Designing a nanobody against a Streptomyces MbtH protein

The target is an MbtH family NRPS accessory protein from Streptomyces: MSEQTTEARYVVVINDEEQYSVWAAGRAVPAGWHTTGHEGTREECLEHIGRVWTDMRPRSLRQAMGDA

The starting nanobody, numbered sequentially along its chain, is: EVQLVESGGGLVQAGGSLRLSCVASGIDYGLLTMAWYRQPPGNERDWVATIIGKKTQYADSVKGRFTVSRDNAKNTLYLQMNSLEPEDTATYYCWDILNDIWGQGTLVTVSS

Modelled complex:
């Protein structure tokens, strides 16, 4: 058993449609996505997304519906 | 290479139900941020629903009738469609938003 438990690190990423996902820390972020600065375990990132992503409609749809 | 394959479409009478499946292949990760879209004949693709983890949201036009679920062990995303209406006629696509991968679609036709 390692004295140091190393859990995989993830970052919360966002795209231009204001949609969120989780990405492995240290890997280049996919084209069209940007880090949000939030980092943690997979579960911590999912919990964060659950709190902050309150309208999951793509931004383009929100704009088309006049909610901009 | 990553591929998404939708299935489960078909002809159904109004008021009926169908369950669509979206099976991912070539992916070593669970289906985390996924969406369902539909393209009615002659129209643009419309957003239907998005799921991440346990969180889902639906377009107002399908809320209360459609349910998204997933089975990460099978790399499969589901769309349960109840109380179908002719306006639900469309080709349904699943989308892996992070990887920008779309399936080829499955046609749902709802007859009156």
């Amino acid at each position: 058993m390692s004295e140091q438990t190393t859990e995989a690190r993830y970052v919360v990423v966002i795209n231009d449609e204001e949609q969120y996902s989780v990405w492995a820390a240290g890997r280049a972020v996919p084209a069209g996505w940007h880090t949000t600065g939030h980092e943690g375990t997979r579960e911590e990132c999912l919990e964060h997304i659950g709190r902050v992503w309150t309208d999951m409609r793509p931004r383009s749809l929100r704009q088309a519906m006049g909610d901009a | 290479e990553v591929q998404l394959v939708e299935s489960g479409g078909g002809l159904v009478q109004a008021g009926g139900s169908l369950r669509l499946s979206c099976v991912a292949s070539g992916i070593d990760y669970g289906l985390l941020t996924m969406a369902w879209y539909r393209q009615p004949p002659g129209n643009e693709r419309d957003w239907v629903a998005t799921i991440i983890g346990k969180k889902t949201q639906y377009a107002d036009s399908v809320k209360g009738r459609f349910t998204v679920s997933r089975d990460n062990a099978k790399n499969t995303l589901y769309l349960q469609m109840n109380s179908l209406e002719p306006e639900d006629t469309a080709t349904y696509y699943c989308w892996d938003i992070l990887n920008d991968i779309w399936g080829q679609g499955t046609l749902v036709t709802v007859s009156s």

All structures and binding effects here are computer predictions, not measurements.

Is the I51V/Q57Y mutant predicted to retain less affinity than the starting design, our first reference? Binder Ile51 grazes target Met56, while Gln57 rests against target Asp55 and Met56, hydrogen bonding to Asp55 and the Met56 backbone. Yes, far less, and the reference stays. The mutant cannot be placed reliably on the target, so neither edit can be singled out.

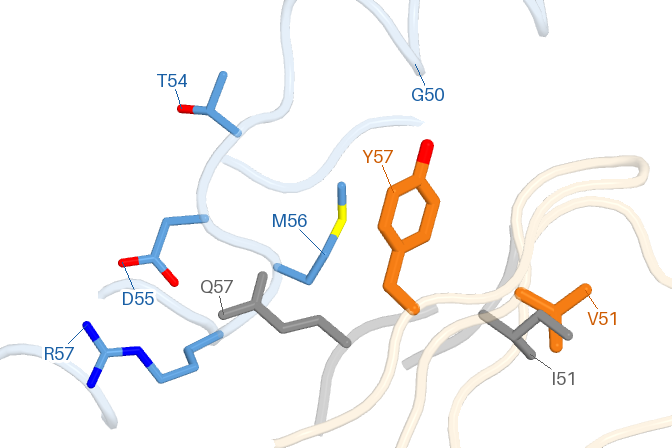
Q57Y and I51V near target Asp55 and Met56, with old side chains gray, new ones orange and target residues blue. Each close-up shows one of several predicted models, with close polar atoms joined by dashes; some don't hold up in repeat predictions, and the text doesn't count them.

How would you describe the impact of Q57R/L98Y on binding? Besides Gln57, this replaces binder Leu98, which lies against target Ser21, Trp23, Pro30 and Trp33 and hydrogen bonds to Trp33 through its backbone. The predicted impact is strongly negative, and both edits are dropped. No trustworthy pose emerges; the larger side chains may simply not fit.

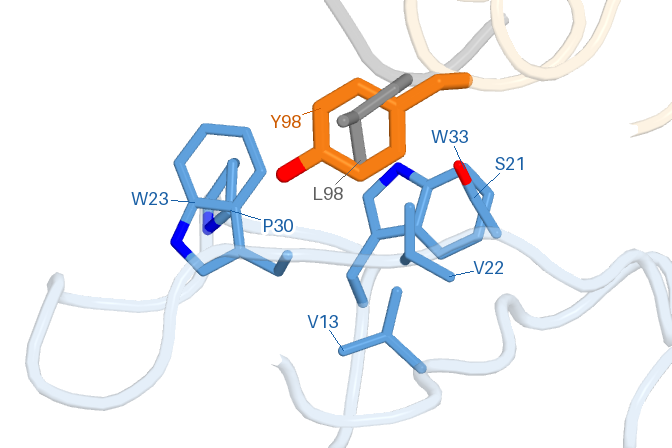
L98Y beside target Ser21, Trp23, Pro30 and Trp33.

What is the net effect of L32G/Q57H, which replaces the same glutamine along with binder Leu32, a residue that only brushes target Ser21 and Val22? Essentially none is predicted, so the reference stands. Gly32 skims target Ser21, and His57 loses the bond to target Asp55 but keeps the packing and the Met56 backbone bond. That backbone bond may be the more important one.

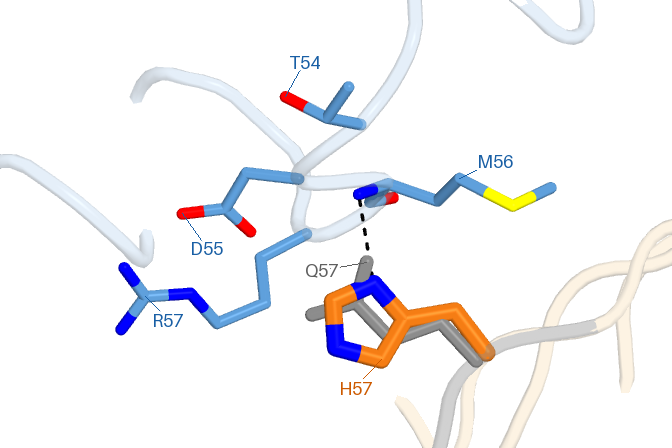
Q57H beside target Asp55 and Met56.

Can you tell whether L32Y/L98P compromises binding? It replaces both binder leucines, the loosely engaged one in CDR1 and the CDR3 one against target Trp23 and Trp33. It doesn't; predicted binding is far stronger, and this mutant becomes the reference. Tyr32 lies against target Trp23 and hydrogen bonds to Arg27, while Pro98 still meets target Ser21, Trp23 and Trp33 but loses the backbone bond. Elsewhere, binder Asp28 gains a salt bridge to target Arg42, and binder Asn99 reaches target Trp23. Aromatic packing and a stiffer CDR3 could both contribute.

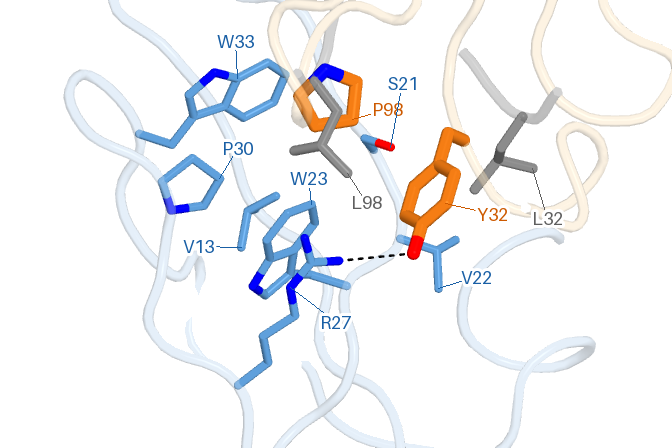
L98P and L32Y near target Ser21, Trp23, Arg27 and Trp33.

Does D28W/P98Y, replacing that salt-bridging aspartate and the proline beside the target tryptophans, retain less affinity than the reference? Yes, much less is predicted, and it is discarded. There is no dependable pose to interpret, though both mutants carrying Tyr98 fare badly, hinting that its ring is too bulky here.

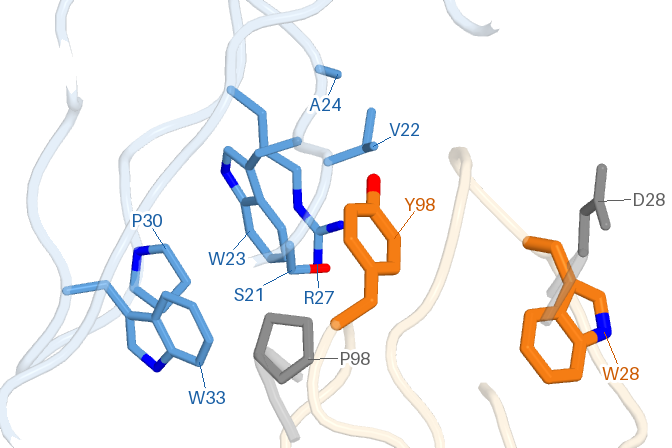
P98Y and D28W laid onto the earlier design's pose, with target Trp23, Arg27 and Trp33.

How would you describe the impact of I97V/P98G? Binder Ile97 sits against target Gln19 and Trp33, next to Pro98 on the tryptophan patch. The computed impact is very negative, so the reference is kept. Val97 holds the same partners, but Gly98 hardly reaches the patch, and binder Tyr32 and Asn99 lose their packing against target Trp23. Glycine probably removes useful surface and loosens the loop, although it is not tested alone.

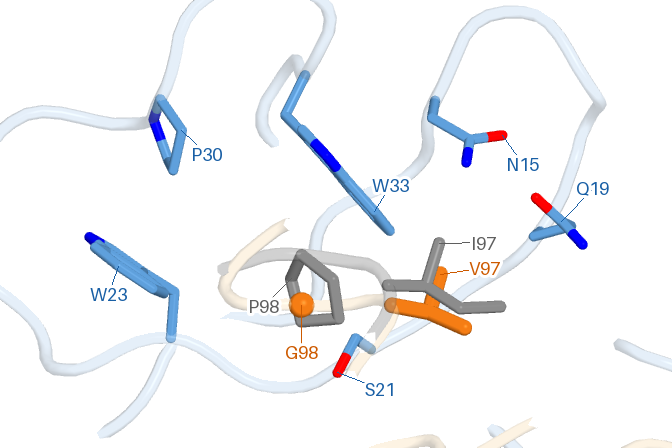
P98G and I97V near target Gln19, Trp23 and Trp33.

What is the net effect of I97A alone, trimming the side chain that meets target Gln19 and Trp33? A net gain in predicted binding makes this the new reference. Ala97 leaves Gln19 but stays against Trp33 and hydrogen bonds to it through its backbone. The backbone of binder Gly30 also bonds to target Arg42, while the Asp28 salt bridge disappears. A smaller side chain may let the loop settle closer.

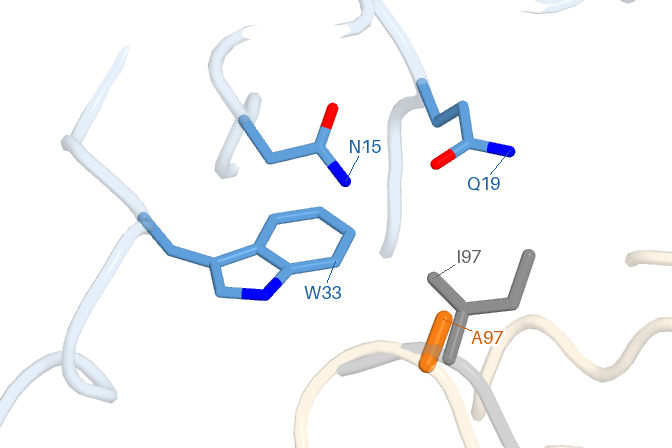
I97A beside target Asn15, Gln19 and Trp33.

Does T56Y/N99G compromise binding, given that binder Thr56 grazes target Met56 and binder Asn99 leans on target Trp23? No, predicted binding is about the same, and the reference stays. Tyr56 remains peripheral, and Gly99 has no lasting contact. New contacts may compensate, including binder Trp95 against target Trp33 and a backbone bond from binder Ala97 to target Ser21.

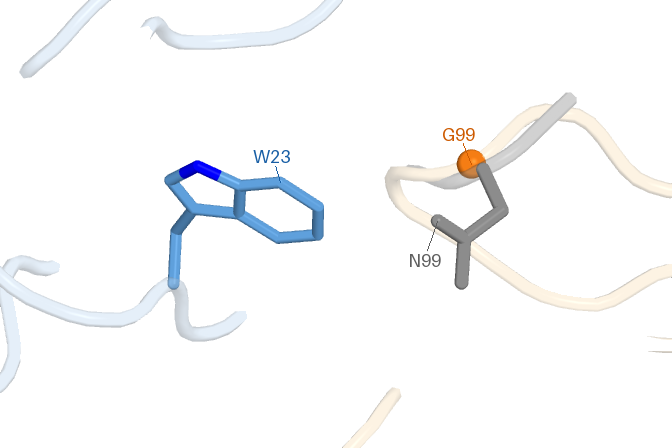
N99G beside target Trp23.

Does L31P/Y32S retain less affinity than the reference, in which binder Leu31 contacts target Tyr10 and Arg42, and Tyr32 covers target Val22 and Trp23? Yes, it is predicted to retain less and is set aside. Pro31 meets target Val22 and Arg42, but Ser32 only brushes target Ser21 and Val22. Losing the aromatic ring is a plausible cause, though proline may contribute.

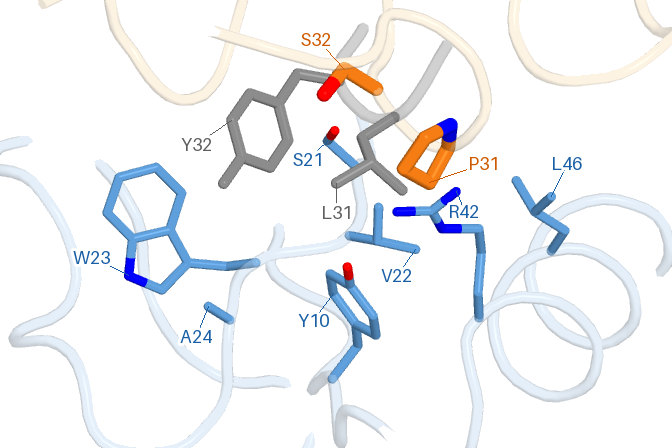
L31P and Y32S near target Tyr10, Val22, Trp23 and Arg42.

How would you rate the impact of D28I, now that binder Asp28 has no consistent target partner? It is negligible in the prediction, and the edit is not kept. Ile28 finds no partner either, which probably explains why exchanging a charge for a hydrophobic group matters so little.

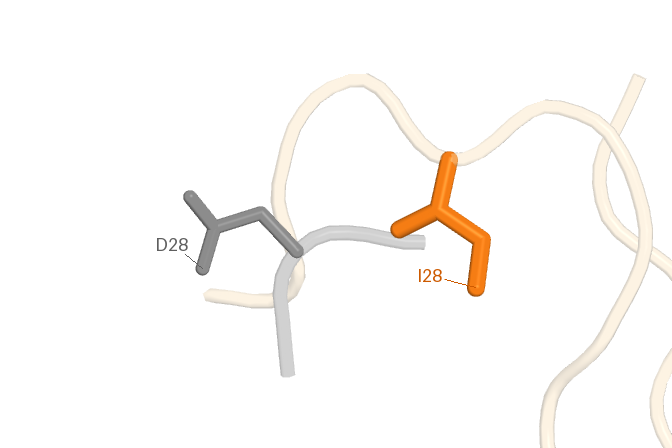
D28I, with the old binder laid onto the new pose and no target residue close enough to draw.

What is the net effect of P98L/N99H, where binder Pro98 touches target Ser21, Trp23 and Trp33, and Asn99 also touches Trp23? A large net loss in binding is predicted, so the reference holds. Leu98 regains target Pro30 and its backbone bond to Trp33, while His99 scarcely reaches Trp23 and binder Tyr37 loses a hydrogen bond to target Gln19. Leucine's own contacts do not explain the loss. Proline's rigidity may matter, but histidine could share the blame.

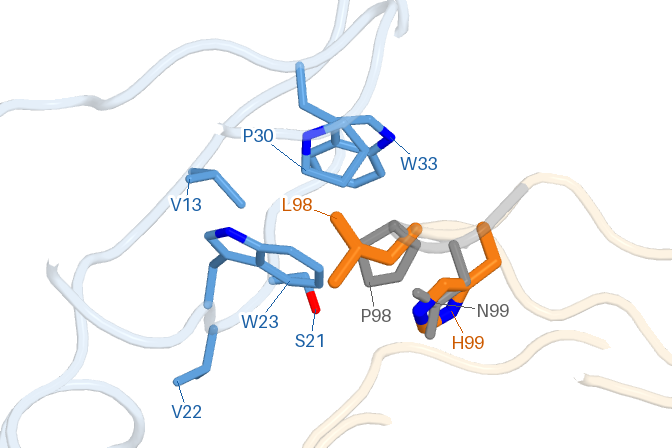
P98L and N99H near target Trp23, Pro30 and Trp33.

Can you tell whether Q57L compromises binding? Binder Gln57 still hydrogen bonds to target Asp55 and the Met56 backbone. Yes, predicted binding suffers greatly, and the edit is rejected. Leu57 lies against Met56, but its side chain can form neither bond. This single edit suggests that the site needs a polar partner as well as packing.

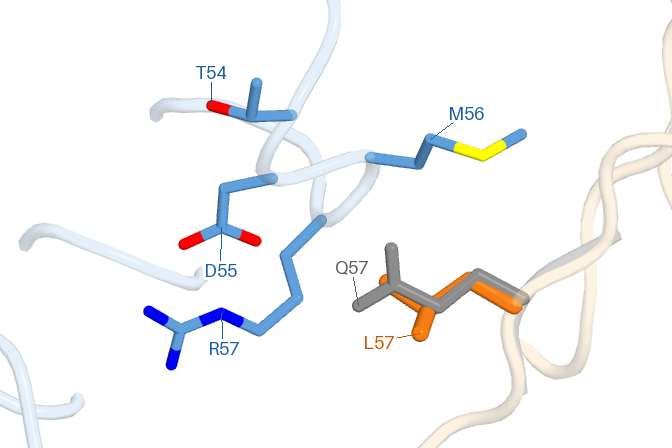
Q57L beside target Asp55 and Met56.

Does Y32K, removing the binder's ring from target Val22 and Trp23, leave less affinity than the reference has? Yes, modelled affinity falls, so tyrosine stays. Lys32 only skims that surface, and binder Gly30 loses its bond to target Arg42. A flexible, charged chain seems a poor substitute for a broad ring against these nonpolar residues.

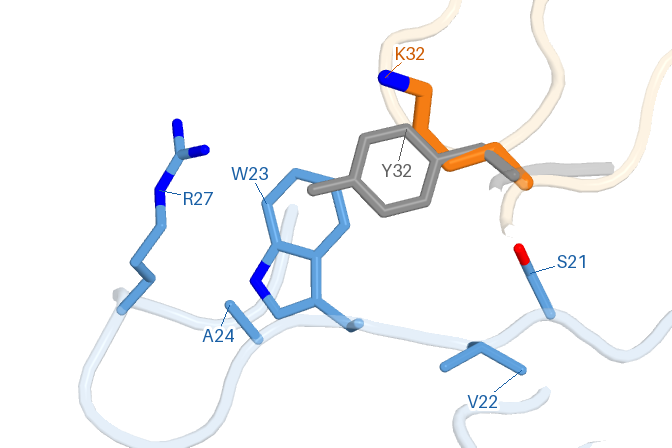
Y32K near target Val22, Trp23 and Arg27.

How would you describe the impact of Y29L/T56I? Binder Tyr29 has no lasting target contact, and Thr56 only grazes target Met56. The predicted impact is positive, and this mutant becomes the reference. Leu29 and Ile56 are no more engaged than their predecessors, so their contacts do not explain the gain. Binder Asn99 adds a hydrogen bond to target Arg27 while some packing elsewhere is lost, perhaps reflecting a small shift in the loops.

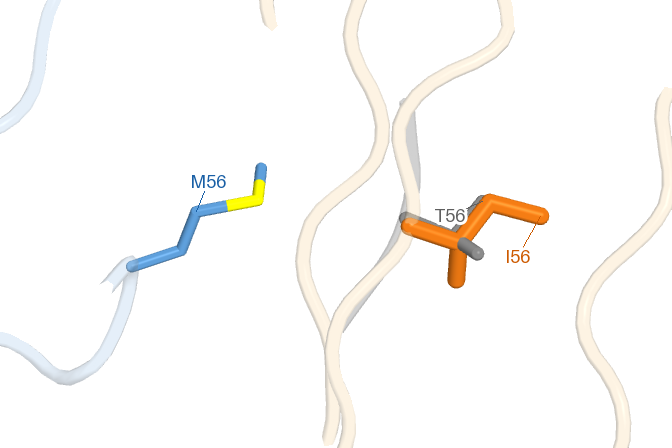
T56I beside target Met56.

What is the net effect of K55A, when binder Lys55 hydrogen bonds to the target's Trp53 backbone and rests on Met56? No appreciable change in binding is predicted, and the reference stays. Ala55 hardly reaches Met56, while binder Gln57 trades its bond to target Asp55 for one to the Thr54 backbone. The lysine's contacts appear dispensable.

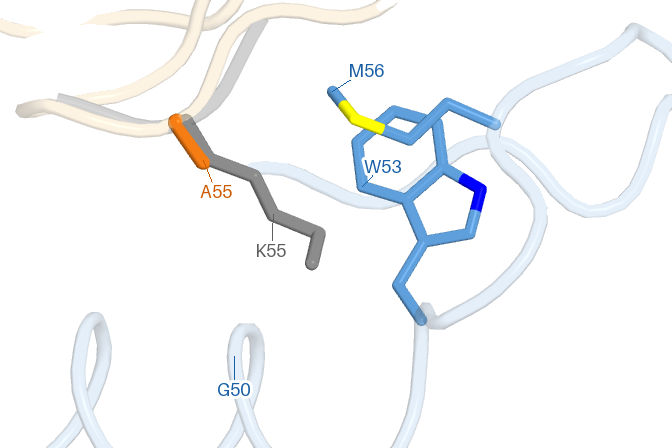
K55A near target Gly50, Trp53 and Met56.

Does T33Y compromise binding? Binder Thr33 hydrogen bonds to the target's Tyr20 backbone, bonds through its own backbone to target Ser21, and nestles against Ser21 and Trp53. Yes, predicted binding is far weaker, and threonine is kept. Tyr33 gains packing and a hydrogen bond with target Gln19, but the Tyr20 bond vanishes and binder Trp95 loses its packing on Gln19. The site probably suits a short side chain that holds its hydroxyl near the target backbone.

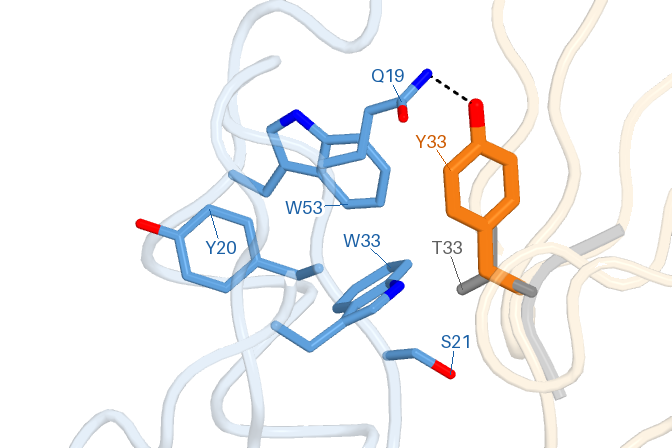
T33Y among target Gln19, Tyr20, Ser21 and Trp53.

The best design overall carries Y29L/L32Y/T56I/I97A/L98P, has a confidently modelled interface and is predicted to bind far better than the start: EVQLVESGGGLVQAGGSLRLSCVASGIDLGLYTMAWYRQPPGNERDWVATIIGKKIQYADSVKGRFTVSRDNAKNTLYLQMNSLEPEDTATYYCWDAPNDIWGQGTLVTVSS

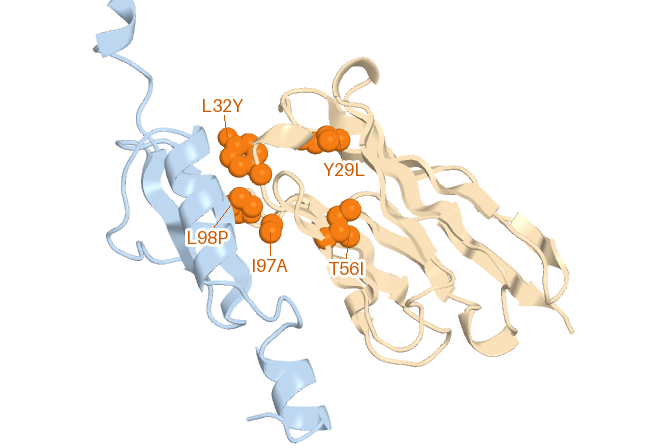
The final complex, with the target pale blue, the binder pale orange and side chains that differ from the start as orange spheres.

Around target Ser21, Trp23 and Trp33, the predictions favor an aromatic ring at binder position 32, a small alanine at 97 and proline at 98, although the proline is never tested alone. They also favor side chains that hydrogen bond to the target backbone: binder Thr33 to target Tyr20, and binder Gln57 to target Met56, with histidine apparently tolerated at 57.

Binder Trp47, Thr50 and Ile52 together cover a largely hydrophobic surface that includes target Leu46, Ile49, Trp53, Met56 and Leu61, though no edit probes them. Binder positions 28, 55, 56 and 99 look more forgiving, each accepting at least one substitution. The predictions argue against tyrosine at 33, leucine at 57, lysine or probably serine at 32, and most likely tyrosine, glycine or leucine in place of Pro98.